A minibinder for a Clostridium sigma factor

A methionine lies partway along a helix of our target, offering a flexible, oily side chain on a surface rich in charged and polar groups. The target is a sigma-70 family RNA polymerase sigma factor from Clostridium, and our binder is a 66-residue design with two helices joined by a short loop. Every structure and binding outcome here is a computed prediction, with no measurement behind it.

Target sequence: MSSRIKDKKIENIVSMYYADMQNAEAYESKVRYYNENKHRMKRDFTKEIQDIKEIVSEIRFKNKHLEEIINSLAPEEKKYVELKYKCKFSVTQIEDKMYIKDRSYYRIRKKILNHLDSALYLN

Starting binder: MSEDEEEEEEELLRELEKAQAELERAQRALIRAIYRTDDPSSYKPPVRAVFRARRAVMEMEYILLQ

That methionine is the target's Met16. The binder's first helix runs past it, reaching from target Arg4 and Ile5 to Ala26 and Tyr27. The loop turns near target Lys30, Tyr33 and Phe45, and the second helix comes back toward Ile5. Each variant is made from the best design so far, which we call the parent.

In the binder's loop, Asp38 rests against target Tyr33. D38F: keep or toss, binding-wise?

Prediction: Either. Binding is essentially unaffected. The ring reaches target Lys30, Tyr33, Tyr34, Met41, Phe45 and Ile49, but binder Asp39 and Pro40 let go of Phe45. It may simply be trading its neighbours' contacts for its own. The starting design remains the parent.

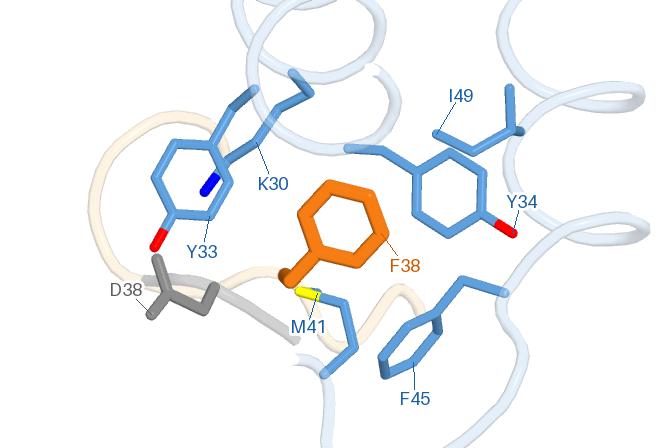
D38F among target Lys30, Tyr33, Tyr34, Met41, Phe45 and Ile49, with the old side chain gray, the new one orange and target residues blue. The close-ups each come from a single predicted structure, whose polar contacts are dashed; the text goes by what most predictions agree on, which may be fewer bonds.

Binder Ile31, on the first helix, touches target Gln22 and Asn23, while Asp39 in the loop touches target Phe45. Is I31Y+D39E likely to strengthen binding?

Prediction: Yes, likely. Tyr31 lies against target Gln22 and Ala26, and Glu39 forms a salt bridge with target Arg43, despite the like charge of target Glu48 nearby. The longer acid's reach or the ring's broad face could be responsible; we cannot separate them. This variant becomes the parent.

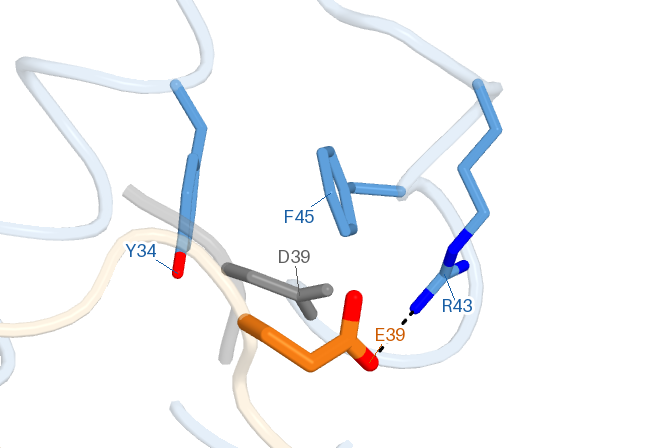
D39E with target Tyr34, Arg43 and Phe45.

On the binder's first helix, Glu9 contacts target Met1, and Leu30 contacts target Asn23. Does E9L+L30Y cost us anything in binding to the target?

Prediction: Yes, a great deal of binding is lost. The binder can no longer be placed reliably, so we have no new contacts to read. Losing an acid near target Arg4 or crowding in a ring could each be at fault. We keep the parent.

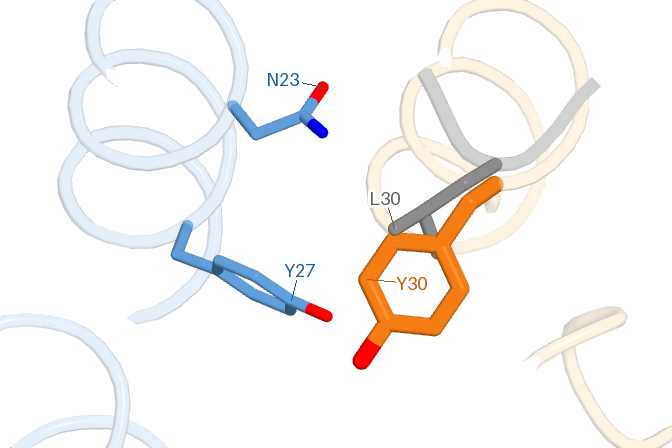
L30Y laid onto the parent's pose, with target Asn23 and Tyr27.

Binder Leu13 sits against target Arg4 and Ile5, and binder Asp38 makes a backbone hydrogen bond with target Tyr34. Is the L13M+D38S variant predicted to bind the target more strongly?

Prediction: No, it appears to bind more weakly. Met13 keeps the old contacts and adds target Lys8, and Ser38 preserves the backbone bond. Binder Tyr43 loses its hydrogen bond to target Tyr34, but the contacts offer no clear explanation. Neither substitution is kept.

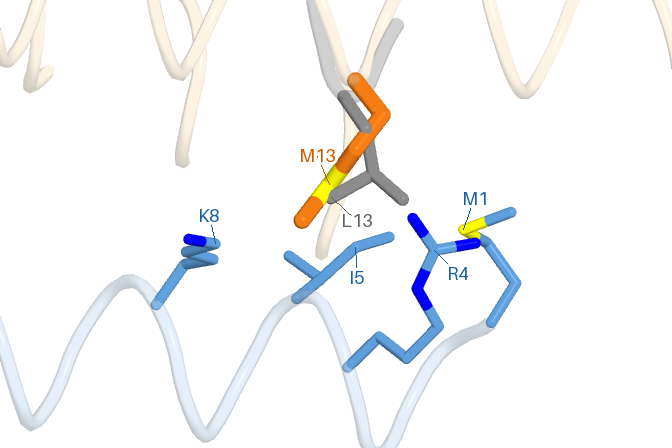
L13M with target Met1, Arg4, Ile5 and Lys8.

Suppose we shorten that same leucine beside target Arg4 and Ile5. L13V: keep or toss?

Prediction: Either. Binding is about the same. Val13 holds on to Arg4 only, while binder Leu16 takes up Ile5, which may compensate. The bond from binder Tyr43 to target Tyr34 disappears here too, so its loss alone probably does not explain the previous result. The parent stands.

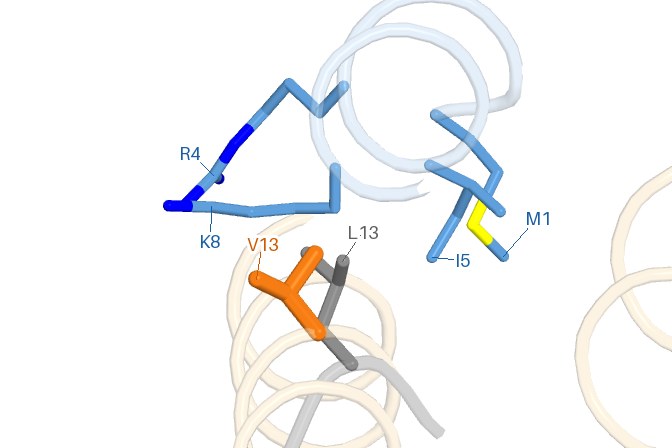
L13V with target Met1, Arg4, Ile5 and Lys8.

Binder Leu16 only grazes target Ile5 and Lys8. Tyr43, on the binder's second helix, leans on target Tyr27 and hydrogen bonds to Tyr34. Is L16V+Y43L likely to strengthen binding?

Prediction: No, it probably weakens it greatly. Val16 just brushes target Lys8 and Asn12, and Leu43 scarcely reaches Tyr27. Lost aromatic packing is a plausible cause, although valine is also a poorer helix former than leucine and may share the blame. We discard the pair.

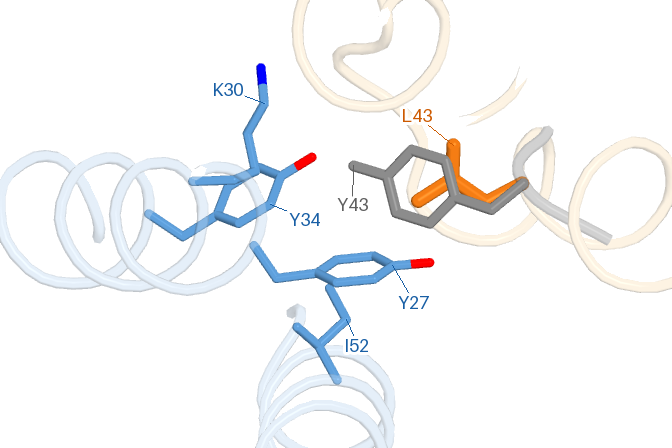
Y43L with target Tyr27, Lys30, Tyr34 and Ile52.

Binder Gln20, in the first helix, lies against target Asn12 and hydrogen bonds to the backbone of target Lys8. Does Q20R cost us any binding?

Prediction: Yes, binding falls sharply, and no dependable arrangement of the complex emerges. Arginine is longer and positively charged, so it may fit badly near target Lys8 and Lys9. Gln20 stays.

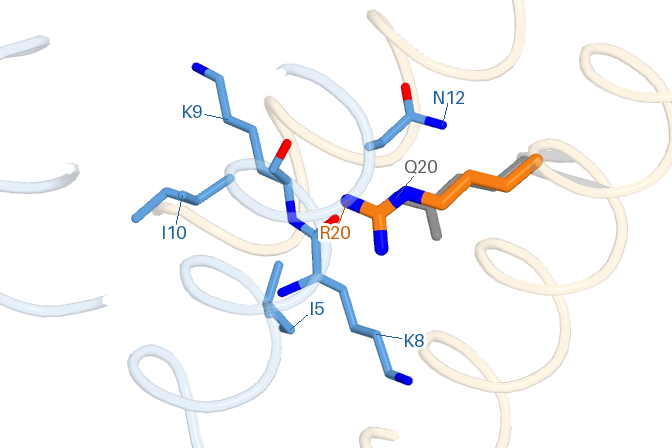
Q20R laid onto the parent's pose, with target Ile5, Lys8, Lys9 and Asn12.

Further along that helix, binder Gln27 touches target Met16 and Ala19 and hydrogen bonds to target Asp20 and Asn23. Is the Q27S variant predicted to bind more strongly?

Prediction: Yes, it appears to bind more strongly. Of those contacts, serine retains only the hydrogen bond to Asn23, so added interactions cannot explain the gain. Perhaps a short side chain lets the helices settle together more comfortably, or gives up less freedom on binding. Q27S joins the parent.

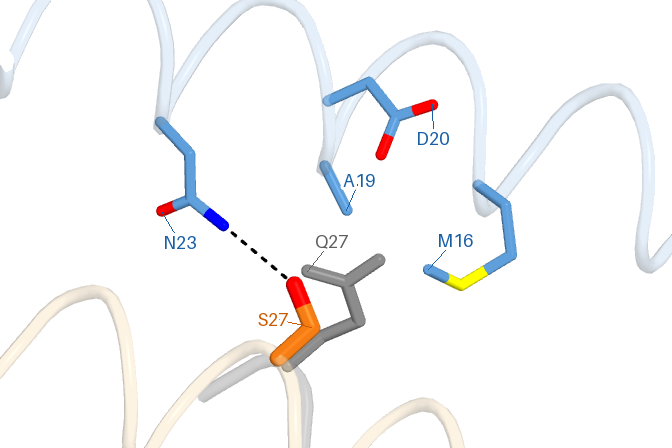
Q27S with target Met16, Ala19, Asp20 and Asn23.

Return to binder Glu9, against target Met1, and binder Leu16, at the fringe of target Ile5 and Lys8. E9R+L16I: keep or toss, binding-wise?

Prediction: Toss; binding worsens severely, and the binder's position becomes uncertain. As with E9L+L30Y, we have removed an acid near target Arg4, this time reversing the charge. That suggests the acid matters, but a second substitution clouds both cases.

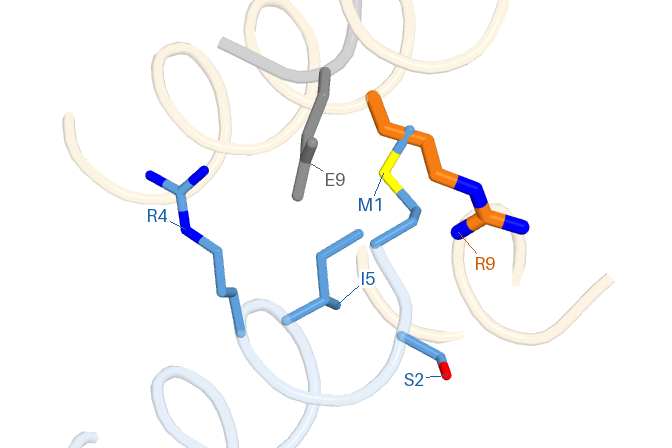
E9R laid onto the parent's pose, with target Met1, Ser2, Arg4 and Ile5.

Leu23, on the binder's first helix, presses against target Met16. Is L23I likely to strengthen binding?

Prediction: No, it probably weakens it drastically. The complex has no trustworthy geometry to inspect. Isoleucine has the same atoms as leucine but branches closer to the backbone, which may make it a poorer fit against the methionine. The parent is unchanged.

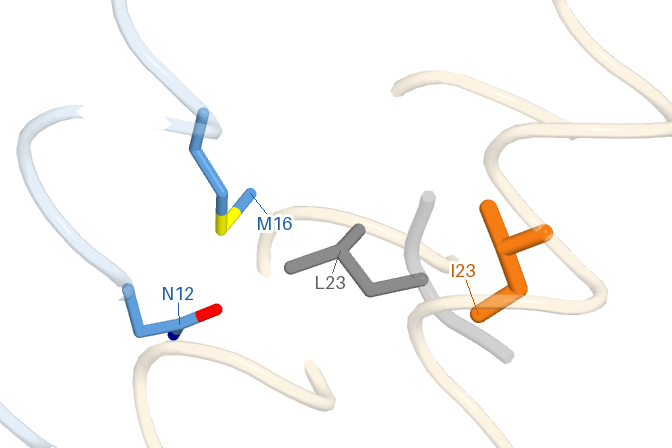
L23I with target Asn12 and Met16.

In the current parent, binder Asp38 touches target Tyr33 and has its backbone bond to target Tyr34. Does D38L cost us anything in binding?

Prediction: No cost; binding holds. Leucine preserves both interactions. With phenylalanine also neutral here, we can infer that this loop position tolerates different side chains and gains little from a hydrophobic one. We stay with Asp38.

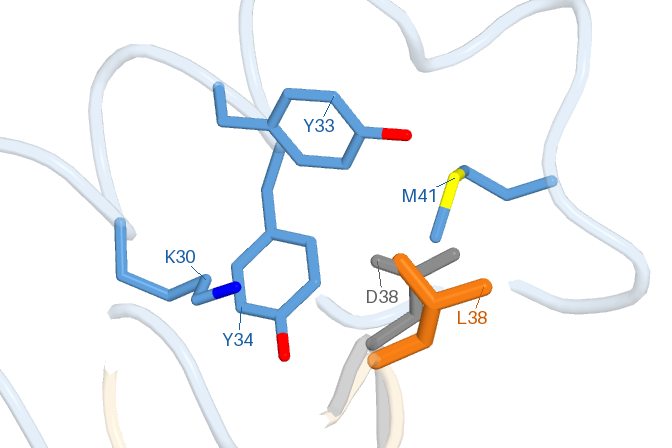
D38L with target Lys30, Tyr33, Tyr34 and Met41.

Consider binder Leu23 again, resting on target Met16. Is the L23F variant predicted to bind the target more strongly?

Prediction: Yes, it appears to bind more strongly. Phe23 spans target Met16 and Ala19. Elsewhere, binder Tyr31 gains a backbone hydrogen bond with target Asn23, while binder Glu17 and Gln20 lose their polar links to target Lys8. The ring probably covers the hydrophobic patch more fully, perhaps using room opened by Q27S, though we never see it without that serine. L23F is carried forward.

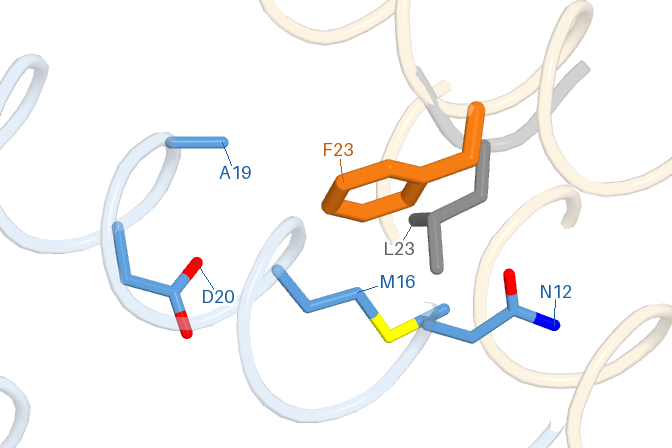
L23F with target Asn12, Met16, Ala19 and Asp20.

Near the end of the binder's second helix, Leu64 meets target Ile5. L64P: keep or toss?

Prediction: Toss; binding worsens. Pro64 makes no consistent contact with the target, although binder Glu9 and Leu12 now touch Ile5. Proline lacks both leucine's reach and the backbone NH that a helix uses, so it may fray the helix as well as give up the packing.

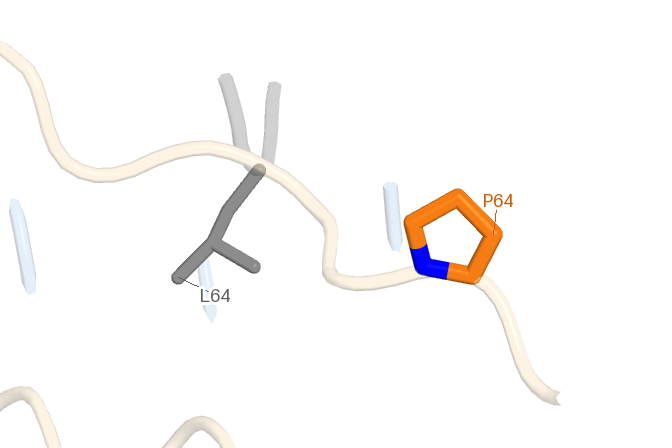
L64P, with the parent laid onto the variant's pose.

Binder Phe23 covers target Met16 and Ala19, and one turn away binder Ser27 hydrogen bonds to target Asn23. Is F23Y+S27N likely to strengthen binding?

Prediction: No, it probably weakens it greatly, leaving no convincing placement on the target. Both substitutions add polar bulk in the same small region. The hydroxyl might be buried without a partner, or the asparagine might crowd the ring; the pair cannot tell us which.

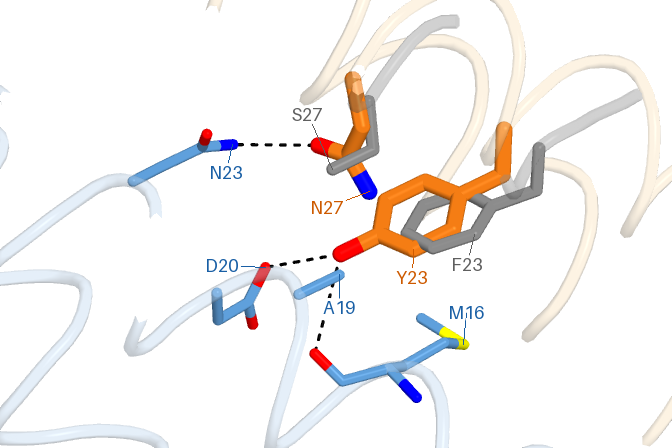
F23Y+S27N with target Met16, Ala19, Asp20 and Asn23.

Target Met16 is contacted from both binder helices, by Phe23 on the first and Val57 on the second. Does F23I+V57H cost us any binding?

Prediction: Yes, binding is reduced. The binder shifts, with Ile23 keeping Met16 but losing target Ala19, and His57 touching Met16 and hydrogen bonding to target Asp20. The earlier L23I result makes isoleucine a reasonable suspect, but the histidine's own effect is unknown. We retain the parent.

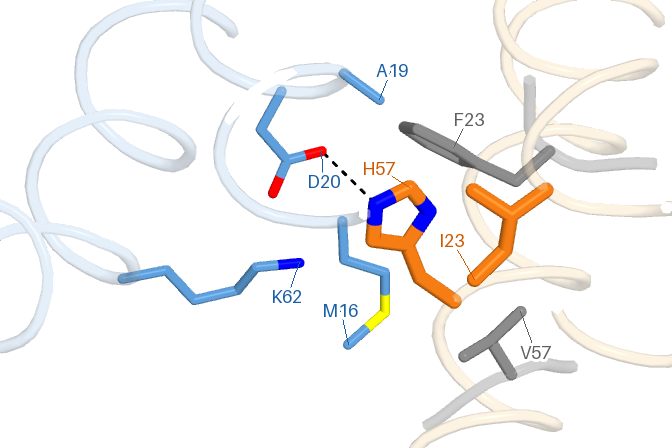
F23I+V57H with target Met16, Ala19, Asp20 and Lys62, the parent laid onto the variant's pose.

Glu61, on the binder's second helix, lies along target Lys9 and hydrogen bonds to target Asn12. Is the E61L variant predicted to bind more strongly?

Prediction: No, it appears to bind far more weakly. Leucine still touches Lys9 but cannot make the hydrogen bond, and binder Glu9 loses its salt bridge with target Arg4. Either the missing bond at position 61 or the missing negative charge could matter. Glu61 stays.

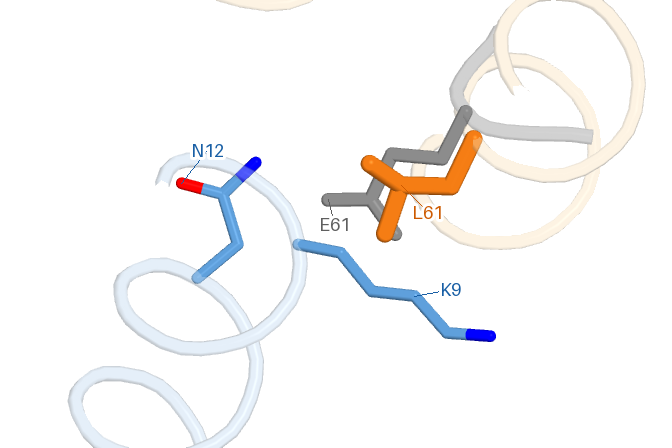
E61L with target Lys9 and Asn12.

Now put a flexible, unbranched side chain in that glutamate's place beside target Lys9 and Asn12. E61M: keep or toss, binding-wise?

Prediction: Toss; binding worsens by a wide margin. Methionine fits against target Lys9, Asn12 and Ile13, yet brings neither the charge nor the hydrogen bond. Broader packing seems a poor exchange for the acid.

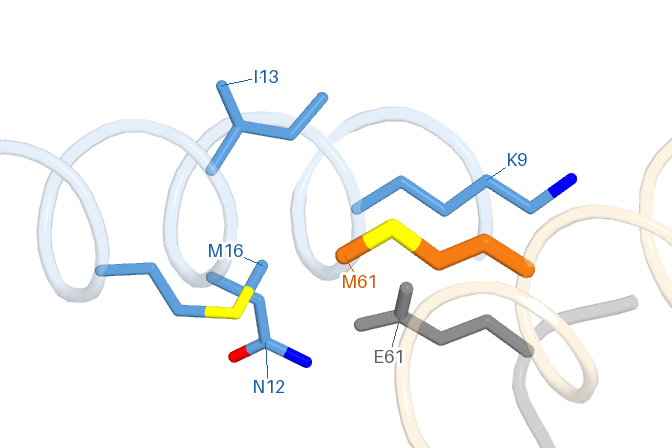
E61M with target Lys9, Asn12, Ile13 and Met16.

At the start of the binder's loop, Thr37 makes a backbone hydrogen bond with target Lys30. Is T37I likely to strengthen binding?

Prediction: No, it probably weakens it a great deal. The backbone bond survives, but Lys30 loses its packing with binder Ile34 and its salt bridge with binder Asp38, which also leaves target Met41. The small, polar threonine may help shape the turn that positions these neighbours. We leave it in place.

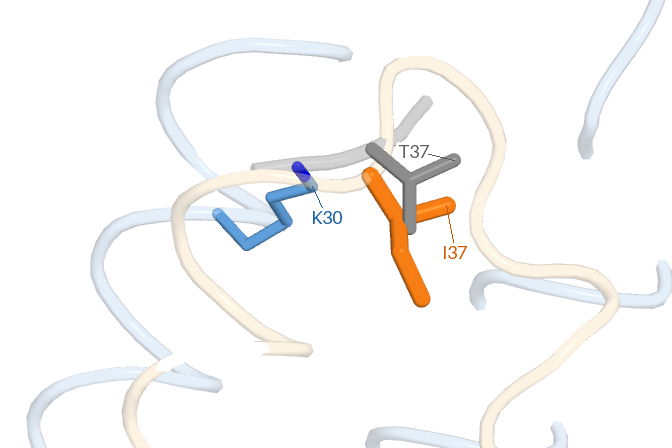
T37I with target Lys30.

Take binder Glu61 again, with its contact to target Lys9 and hydrogen bond to target Asn12. Does E61Y cost us anything in binding to the target?

Prediction: Yes, the loss is large. Tyrosine keeps a hydrogen bond to Asn12, lies against target Lys8 and Lys9, and bonds to their backbone too, while distant binder Glu39 loses its salt bridge with target Arg43. Hydrogen bonding alone therefore seems insufficient. Leucine, methionine and tyrosine all remove a negative charge beside these lysines, which is the likeliest shared cause. The parent stands.

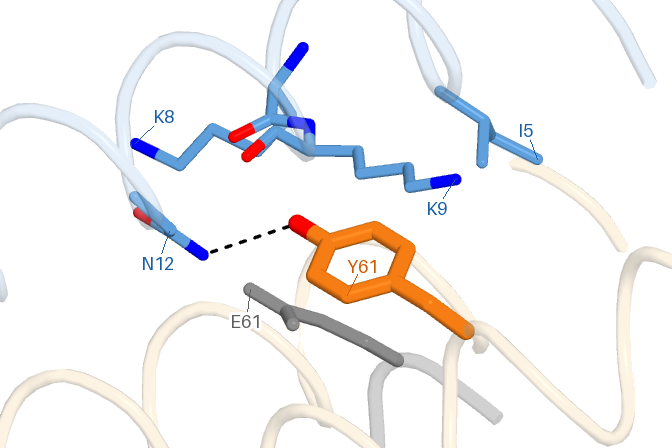
E61Y with target Ile5, Lys8, Lys9 and Asn12.

The best design overall carries L23F+Q27S+I31Y+D39E. It is predicted to bind far better than the starting design, and its interface is modelled with confidence.

Final binder: MSEDEEEEEEELLRELEKAQAEFERASRALYRAIYRTDEPSSYKPPVRAVFRARRAVMEMEYILLQ

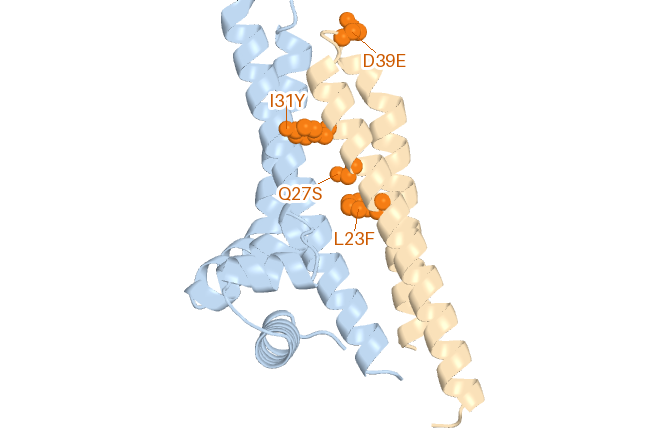
The whole final complex, with the target pale blue, the binder pale orange and the side chains that differ from the start as orange spheres.

So what does this target want from a binder? At the centre, the predictions favour phenylalanine at binder position 23, covering target Met16 and Ala19, with a small serine at 27 bonded to target Asn23. Toward the loop they favour, as a pair, tyrosine at 31 against target Gln22 and Ala26 and glutamate at 39 reaching target Arg43. They also favour keeping the binder's acidic Glu61 and neutral Gln20 near target Asn12, its hydrophobic Leu64 on target Ile5, and Thr37 at the turn. Binder Glu9 and Tyr43 look worth preserving too, though that evidence comes only from paired substitutions.

The predictions argue against isoleucine at binder positions 23 and 37, added polar bulk at 23 and 27 together, arginine at 20, proline at 64, and hydrophobic or aromatic replacements for the acid at 61. Valine at 13 and leucine or phenylalanine at 38 are tolerated without benefit. Across this site, they favour side chains of suitable shape and charge over those that merely touch more of the target.